Client: The site I'm looking at features a phenylalanine on a helix crowded with charged residues. It belongs to Skp, a periplasmic chaperone for outer membrane proteins, from Aquificales.

The target is: MKKFLSLFLLLLVITGYSYAQEKLAYVDLIKVMNQSKTGHNLRKEIEDKFNFYKQKIKDMQNQIEEIKKQLESPLLSDKAKSEKQAKIRELERQIRNLTIEAQTKLNKMKQDAEKQLIEKIKLAAKEYTDKNNTDIIFTNGLYGAILYASKKIDITDKIIKLLDKEEK

My starting minibinder is: DLEEELEGLSFEELEEKYNAALQALQDNPDADDDVIKALARVAIAILEEMFERYEDDDDDDFYFWFLKFQYDLFEIVFEDI

The two are predicted to dock like this:
């Protein structure tokens, strides 16, 4: 009788030691970008800037087309024709330089948006971990380093909810 | 072969090469048209390889959508490439 009770108490102690585990959570950064108000607002800022550049380029293309129409006149002197052709080449150079400027600016806006999102996720993650005794939060990044995370540890929707609460 | 070389790169390596091609274009605004077109061809080829890694169009995915904008801007100016 006493030997079985002592063995049973030893088993309870052993199982108790195995119970202390770190709590893990997972956040899908791509899903946060695609589905949060924060991500939507960053996307809108980039889209507005893209449309601004697209319109400027279109306006210069329209100027080129107008000059091309003027060049069809058989009444133009050789000097006038040469000046209009030089103006076309200058506008084409301006369009090229503006396109490269646009690509560079938009790419920087994307990189800054990613940095802003990560910082906001860190703040929301800290709030989550303080309330839920979570020790470590993992993310898949953009390149899919994590093959699978179960719904039990996936807190992405909770992080989106916390982010959206602050975006008001 | 440029296309074969690009197929062997990770998405991160493709993005780094794309940024380098953009930087080269930005740093050389007065280069000869042949040089500018060659740099633009490299940038466009990198974008095309990135597109091929998406099996389907997904305009709700931010990164696919942004890649499409980059490609559209180059196509406006460098249509003949």
């Amino acid at each position: 009788m006493k030997k079985f009770l002592s063995l049973f108490l030893l088993l309870l102690v052993i199982t108790g030691y195995s119970y202390a585990q770190e709590k893990l959570a997972y956040v899908d950064l791509i899903k946060v970008m695609n589905q949060s108000k924060t991500g939507h607002n960053l996307r809108k800022e980039i889209e507005d800037k893209f449309n601004f550049y697209k319109q400027k380029i279109k306006d210069m293309q329209n100027q080129i087309e107008e000059i091309k129409k003027q060049l069809e006149s058989p009444l133009l002197s050789d000097k006038a024709k040469s000046e209009k052709q030089a103006k076309i080449r200058e506008l084409e150079r301006q369009i090229r330089n503006l396109t490269i400027e646009a690509q560079t600016k938009l790419n920087k806006m994307k990189q800054d948006a990613e940095k802003q999102l990560i910082e906001k996720i860190k703040l929301a993650a800290k709030e989550y971990t303080d309330k839920n005794n979570t020790d470590i939060i993992f993310t898949n990044g953009l390149y899919g380093a994590i093959l699978y995370a179960s719904k039990k540890i996936d807190i992405t929707d909770k992080i989106i909810k916390l982010l959206d609460k602050e975006e008001k | 072969d440029l296309e074969e070389e690009l197929e062997g790169l990770s998405f991160e390596e493709l993005e780094e090469k794309y940024n380098a091609a953009l930087q080269a274009l930005q740093d050389n605004p007065d280069a000869d048209d042949d040089v500018i077109k060659a740099l633009a061809r490299v940038a466009i080829a990198i974008l095309e390889e990135m597109f091929e890694r998406y099996e389907d169009d997904d305009d709700d995915d931010f990164y696919f959508w942004f890649l499409k904008f980059q490609y559209d801007l180059f196509e406006i100016v460098f249509e003949d490439i």

Consultant: That is the target's F50, and the binder meets the site mainly through its second and fourth helices. The structures and binding effects here are a model's educated guesses, not measurements.

Client: The binder's F69 rests against the target's E47 and F50. Real talk, is F69E bad news for binding?

Consultant: Yes, predicted binding suffers badly, and the model finds no reliable pose. The change probably sacrifices ring packing while putting a negative charge beside E47.

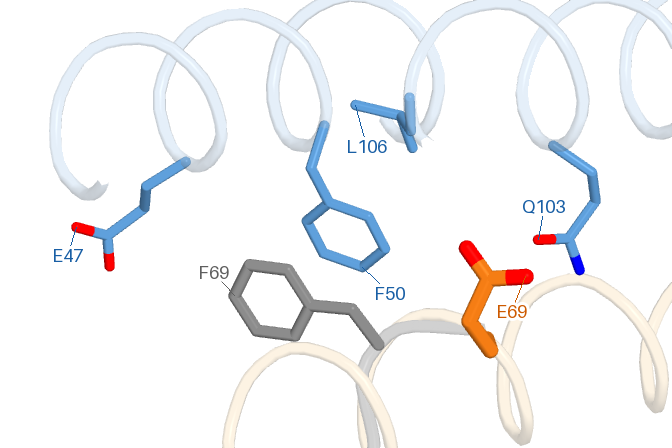
F69E overlaid on the earlier pose near target E47 and F50, with the old side chain gray, the new one orange and target residues blue. These views use one predicted model apiece and draw its polar contacts as dashes; only those that persist from model to model count as bonds in the text.

Client: Binder Y18 only grazes target Q103. Could you check whether Y18V gives the target a stronger partner?

Consultant: No, a weaker one is predicted. Valine makes no lasting target contact. So little is lost directly that the contacts don't explain the drop.

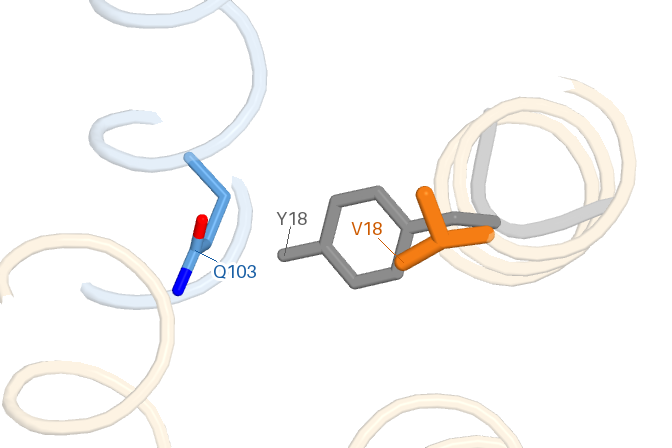
Y18V beside target Q103.

Client: Binder L73 lies against target F50 and Q103. After L73F, how well does it bind?

Consultant: Probably about as well as before. The ring adds target I57, T99 and A102, but other contacts shift, and the binder's N19 and D59 lose hydrogen bonds. Gains and losses may cancel, so the starting design stays.

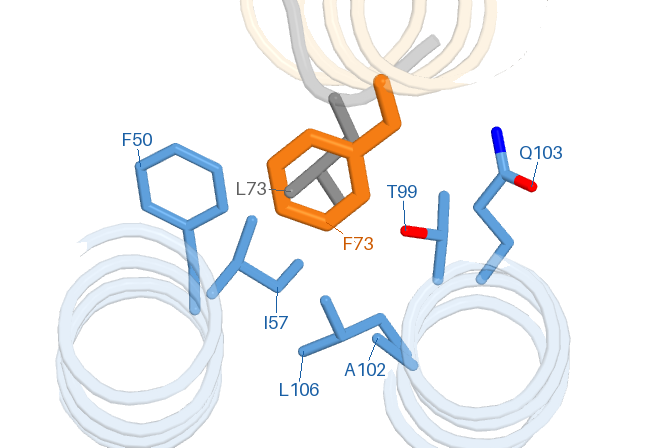
L73F among target F50, I57, T99, A102 and Q103.

Client: Binder D72 has no persistent target contact. Is D72E bad news?

Consultant: No, good news: predicted binding rises. E72 packs against target F50 and forms a salt bridge with K54. The extra methylene likely brings the charge within reach. This variant becomes the current lead.

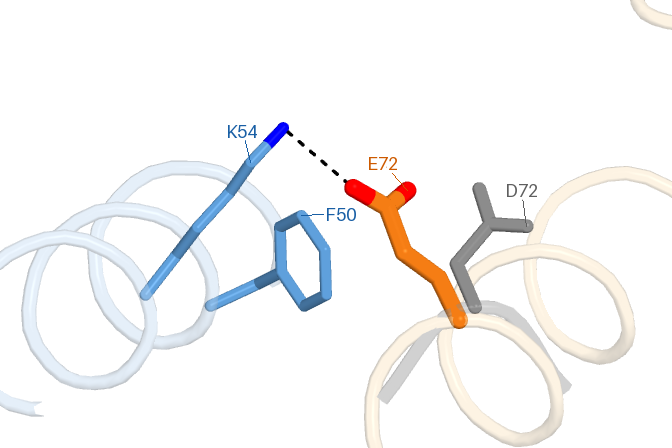
D72E beside target F50 and K54.

Client: Binder F74 leans on target Q103. Does F74L make a stronger partner than the current lead?

Consultant: No, the model expects a weaker one. Leucine still touches Q103, but the binder's D33 loses its salt bridge to target R96. The larger ring may help hold the neighboring helices in position.

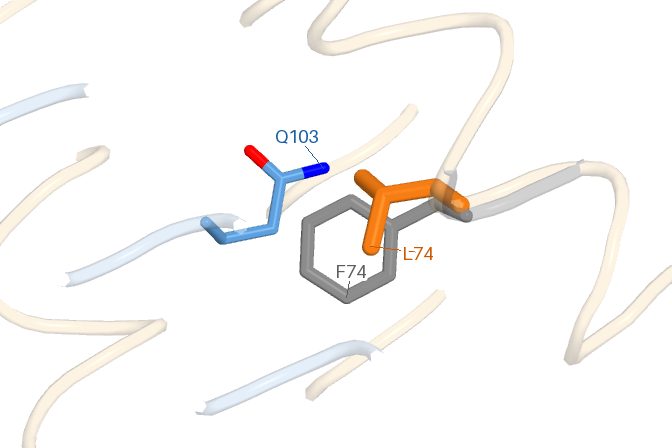
F74L beside target Q103.

Client: In the current lead, binder F69 still sits against target E47 and F50. After F69E in this background, how well does it bind?

Consultant: Probably far less well, again without a dependable pose. The new salt bridge apparently cannot make up for the missing ring.

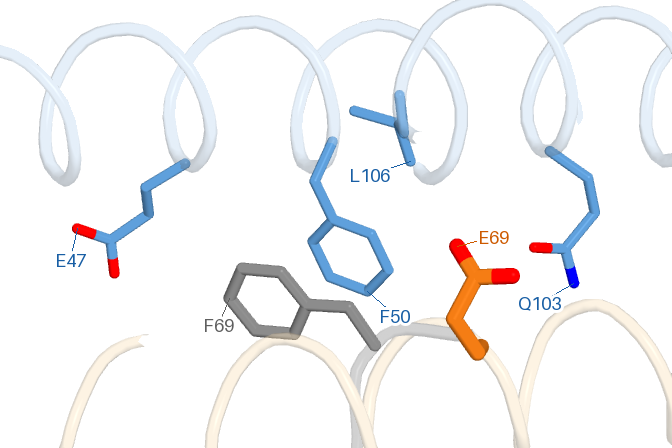
F69E overlaid on the current lead's pose near target E47 and F50.

Client: Binder Y18 now hydrogen-bonds to target Q103. Is Y18F bad news?

Consultant: Yes, computed binding suffers greatly, and no convincing complex emerges. Only the hydroxyl is removed. Valine lacks it too, so that group may matter, though one hydrogen bond hardly explains a drop this large.

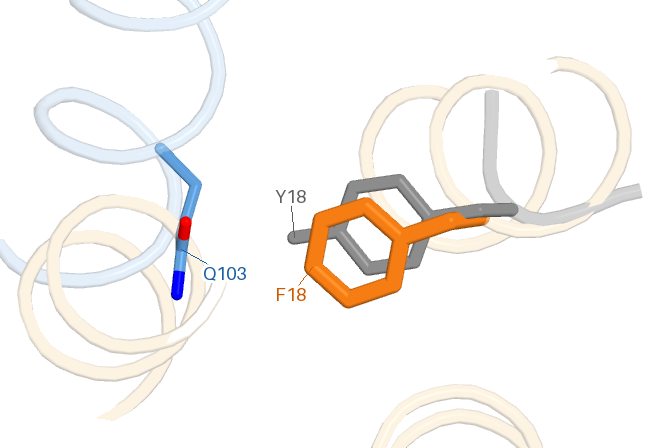
Y18F overlaid on the current lead's pose near target Q103.

Client: Next door, binder N19 hydrogen-bonds to target N107. Would N19H give the target a stronger partner?

Consultant: No, a much weaker one is predicted, with no trustworthy placement. Histidine can form hydrogen bonds, but its bulkier ring may not fit where the small amide does.

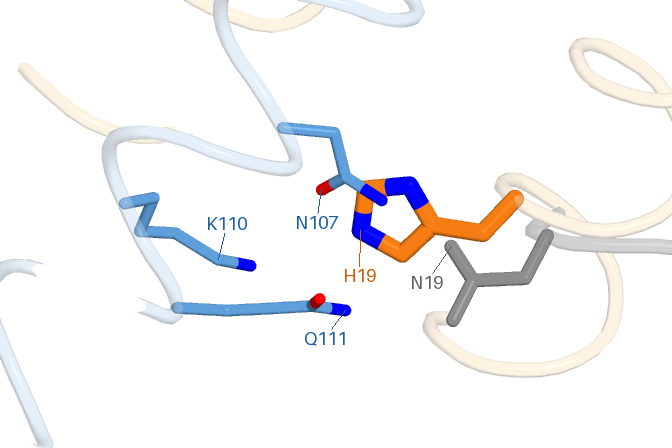
N19H overlaid on the current lead's pose near target N107, K110 and Q111.

Client: Back to binder F69, on target E47 and F50. After F69M, how well does it bind?

Consultant: Probably far less well, and the model cannot settle on a pose. Methionine is hydrophobic and uncharged, so repulsion cannot account for every loss here. The flat aromatic shape seems to be what counts.

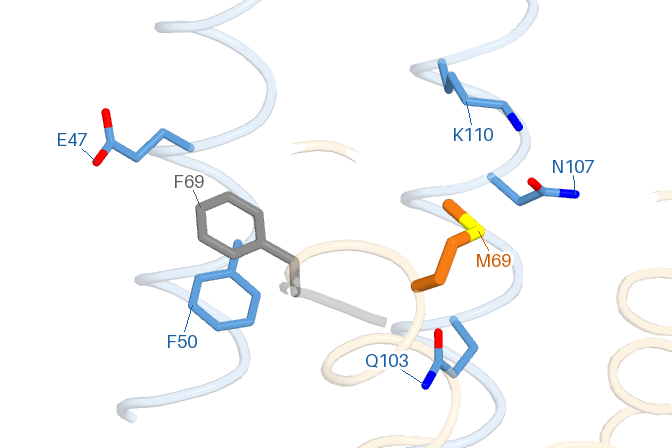
F69M overlaid on the current lead's pose near target E47 and F50.

Client: Binder F62 nestles among target M33, R43, I46 and K110, and its backbone hydrogen-bonds to N34. Is F62M bad news?

Consultant: Yes, predicted binding falls steeply. Methionine keeps only M33 and the backbone bond, and the losses extend to the E72 salt bridge with target K54. The broad ring probably seats this end of the fourth helix.

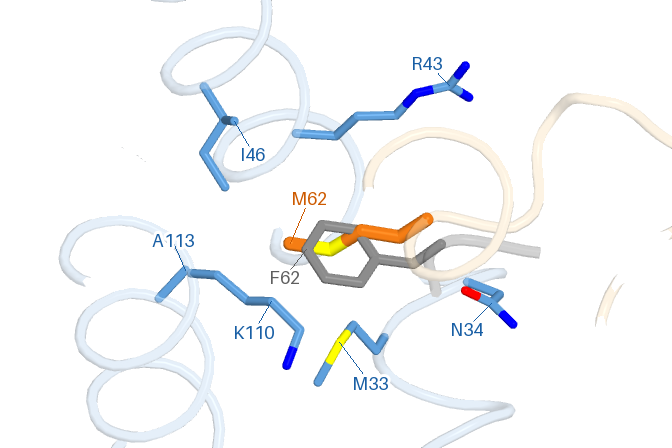
F62M among target M33, N34, R43, I46 and K110.

Client: Binder Q70 has a backbone hydrogen bond with target Q103. Does Q70N make a stronger partner?

Consultant: No, a weaker one in the prediction. The bond survives, and asparagine even packs against Q103, so the contacts offer no explanation. Asparagine's poorer fit in helices could contribute.

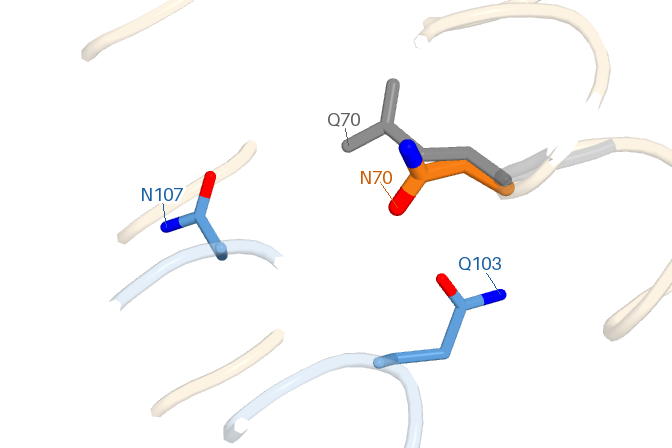
Q70N near target Q103 and N107.

Client: Binder I76 just brushes target I57 and Q61. After I76M, how well does it bind?

Consultant: Probably better than before. M76 lies along target K54, I57 and K58, with a backbone hydrogen bond to Q61. Its longer, flexible chain likely reaches the isoleucine and the lysines' nonpolar stems. The current lead now carries D72E/I76M.

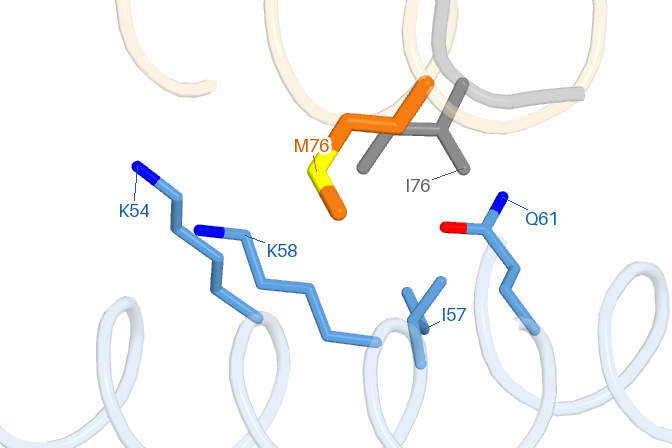
I76M among target K54, I57, K58 and Q61.

Client: Binder D33 forms a salt bridge with target R96. Is D33N bad news?

Consultant: No, it's neutral news in the model. Asparagine scarcely reaches R96, which suggests that this bridge adds little, perhaps because water competes for it. The current lead stays.

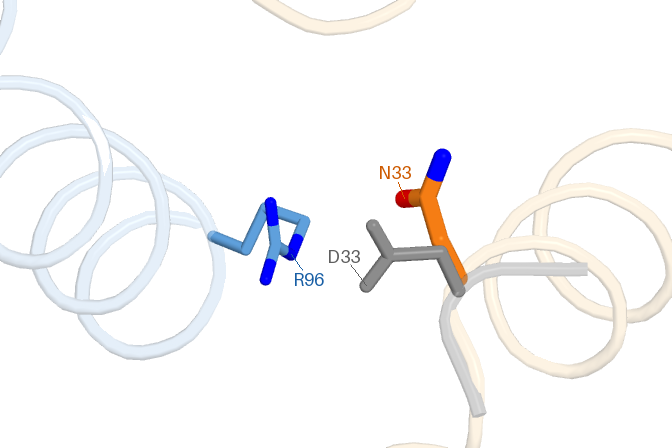
D33N beside target R96.

Client: Binder F74 now covers both target I100 and Q103. Could you check whether F74N gives a stronger partner?

Consultant: No, a far weaker one is expected. Asparagine loses I100 and hardly meets Q103. Together with the milder drop for leucine, this suggests the position needs nonpolar bulk.

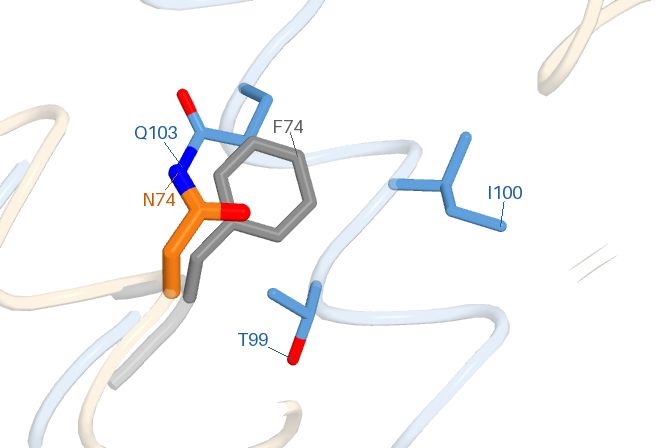
F74N near target T99, I100 and Q103.

Client: Binder V77 tucks against target I57, I95, R96 and T99. After V77M, how well does it bind?

Consultant: Probably about as well as before. Methionine keeps R96 and T99 but loses both isoleucines. Elsewhere, binder E79 gains a hydrogen bond to target Q61, while binder F78 comes off R96. It looks like an even trade, so valine stays.

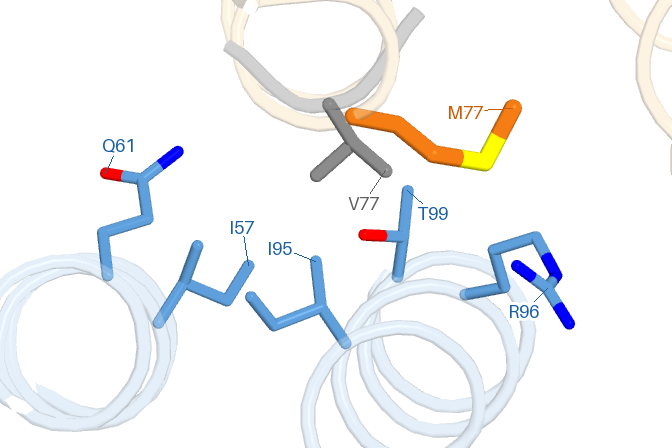
V77M among target I57, Q61, I95, R96 and T99.

Client: Which design comes out best overall?

Consultant: The one with D72E/I76M. It is predicted to bind better than the start, with a confidently modelled interface.

Its sequence is: DLEEELEGLSFEELEEKYNAALQALQDNPDADDDVIKALARVAIAILEEMFERYEDDDDDDFYFWFLKFQYELFEMVFEDI

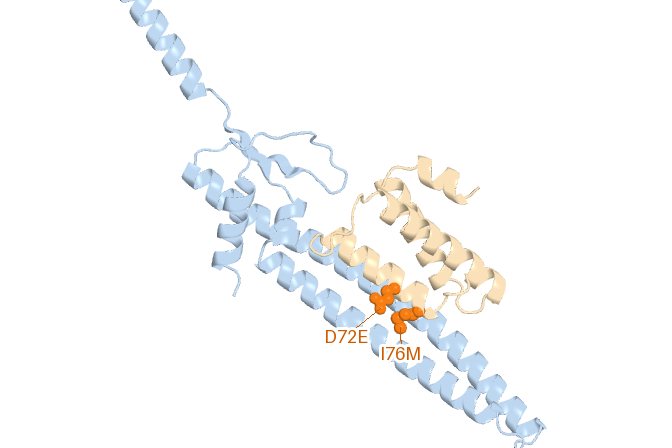
The final complex, with the target pale blue, the binder pale orange and the changed side chains as orange spheres.

Client: So what does this target want from a binder?

Consultant: The predictions favor aromatic rings on the binder's fourth helix: F62 among target M33, R43, I46 and K110, F69 against E47 and F50, and F74 over I100 and Q103. Binder Y63, W65 and F66 also line the interface, though no variant tests them.

They favor keeping the binder's polar Y18 and Q70 at target Q103, and N19 at N107. The predicted gains come from extending side chains that fall short: a glutamate at binder position 72 to reach target K54, and a methionine at 76 to lie along K54, I57 and K58.

Binder positions 33, 73 and 77 tolerate the changes tried, with no predicted benefit. The model argues against replacing the rings at 62, 69 and 74, even with other hydrophobic residues, and against removing the Y18 hydroxyl, putting histidine at 19 or shortening Q70.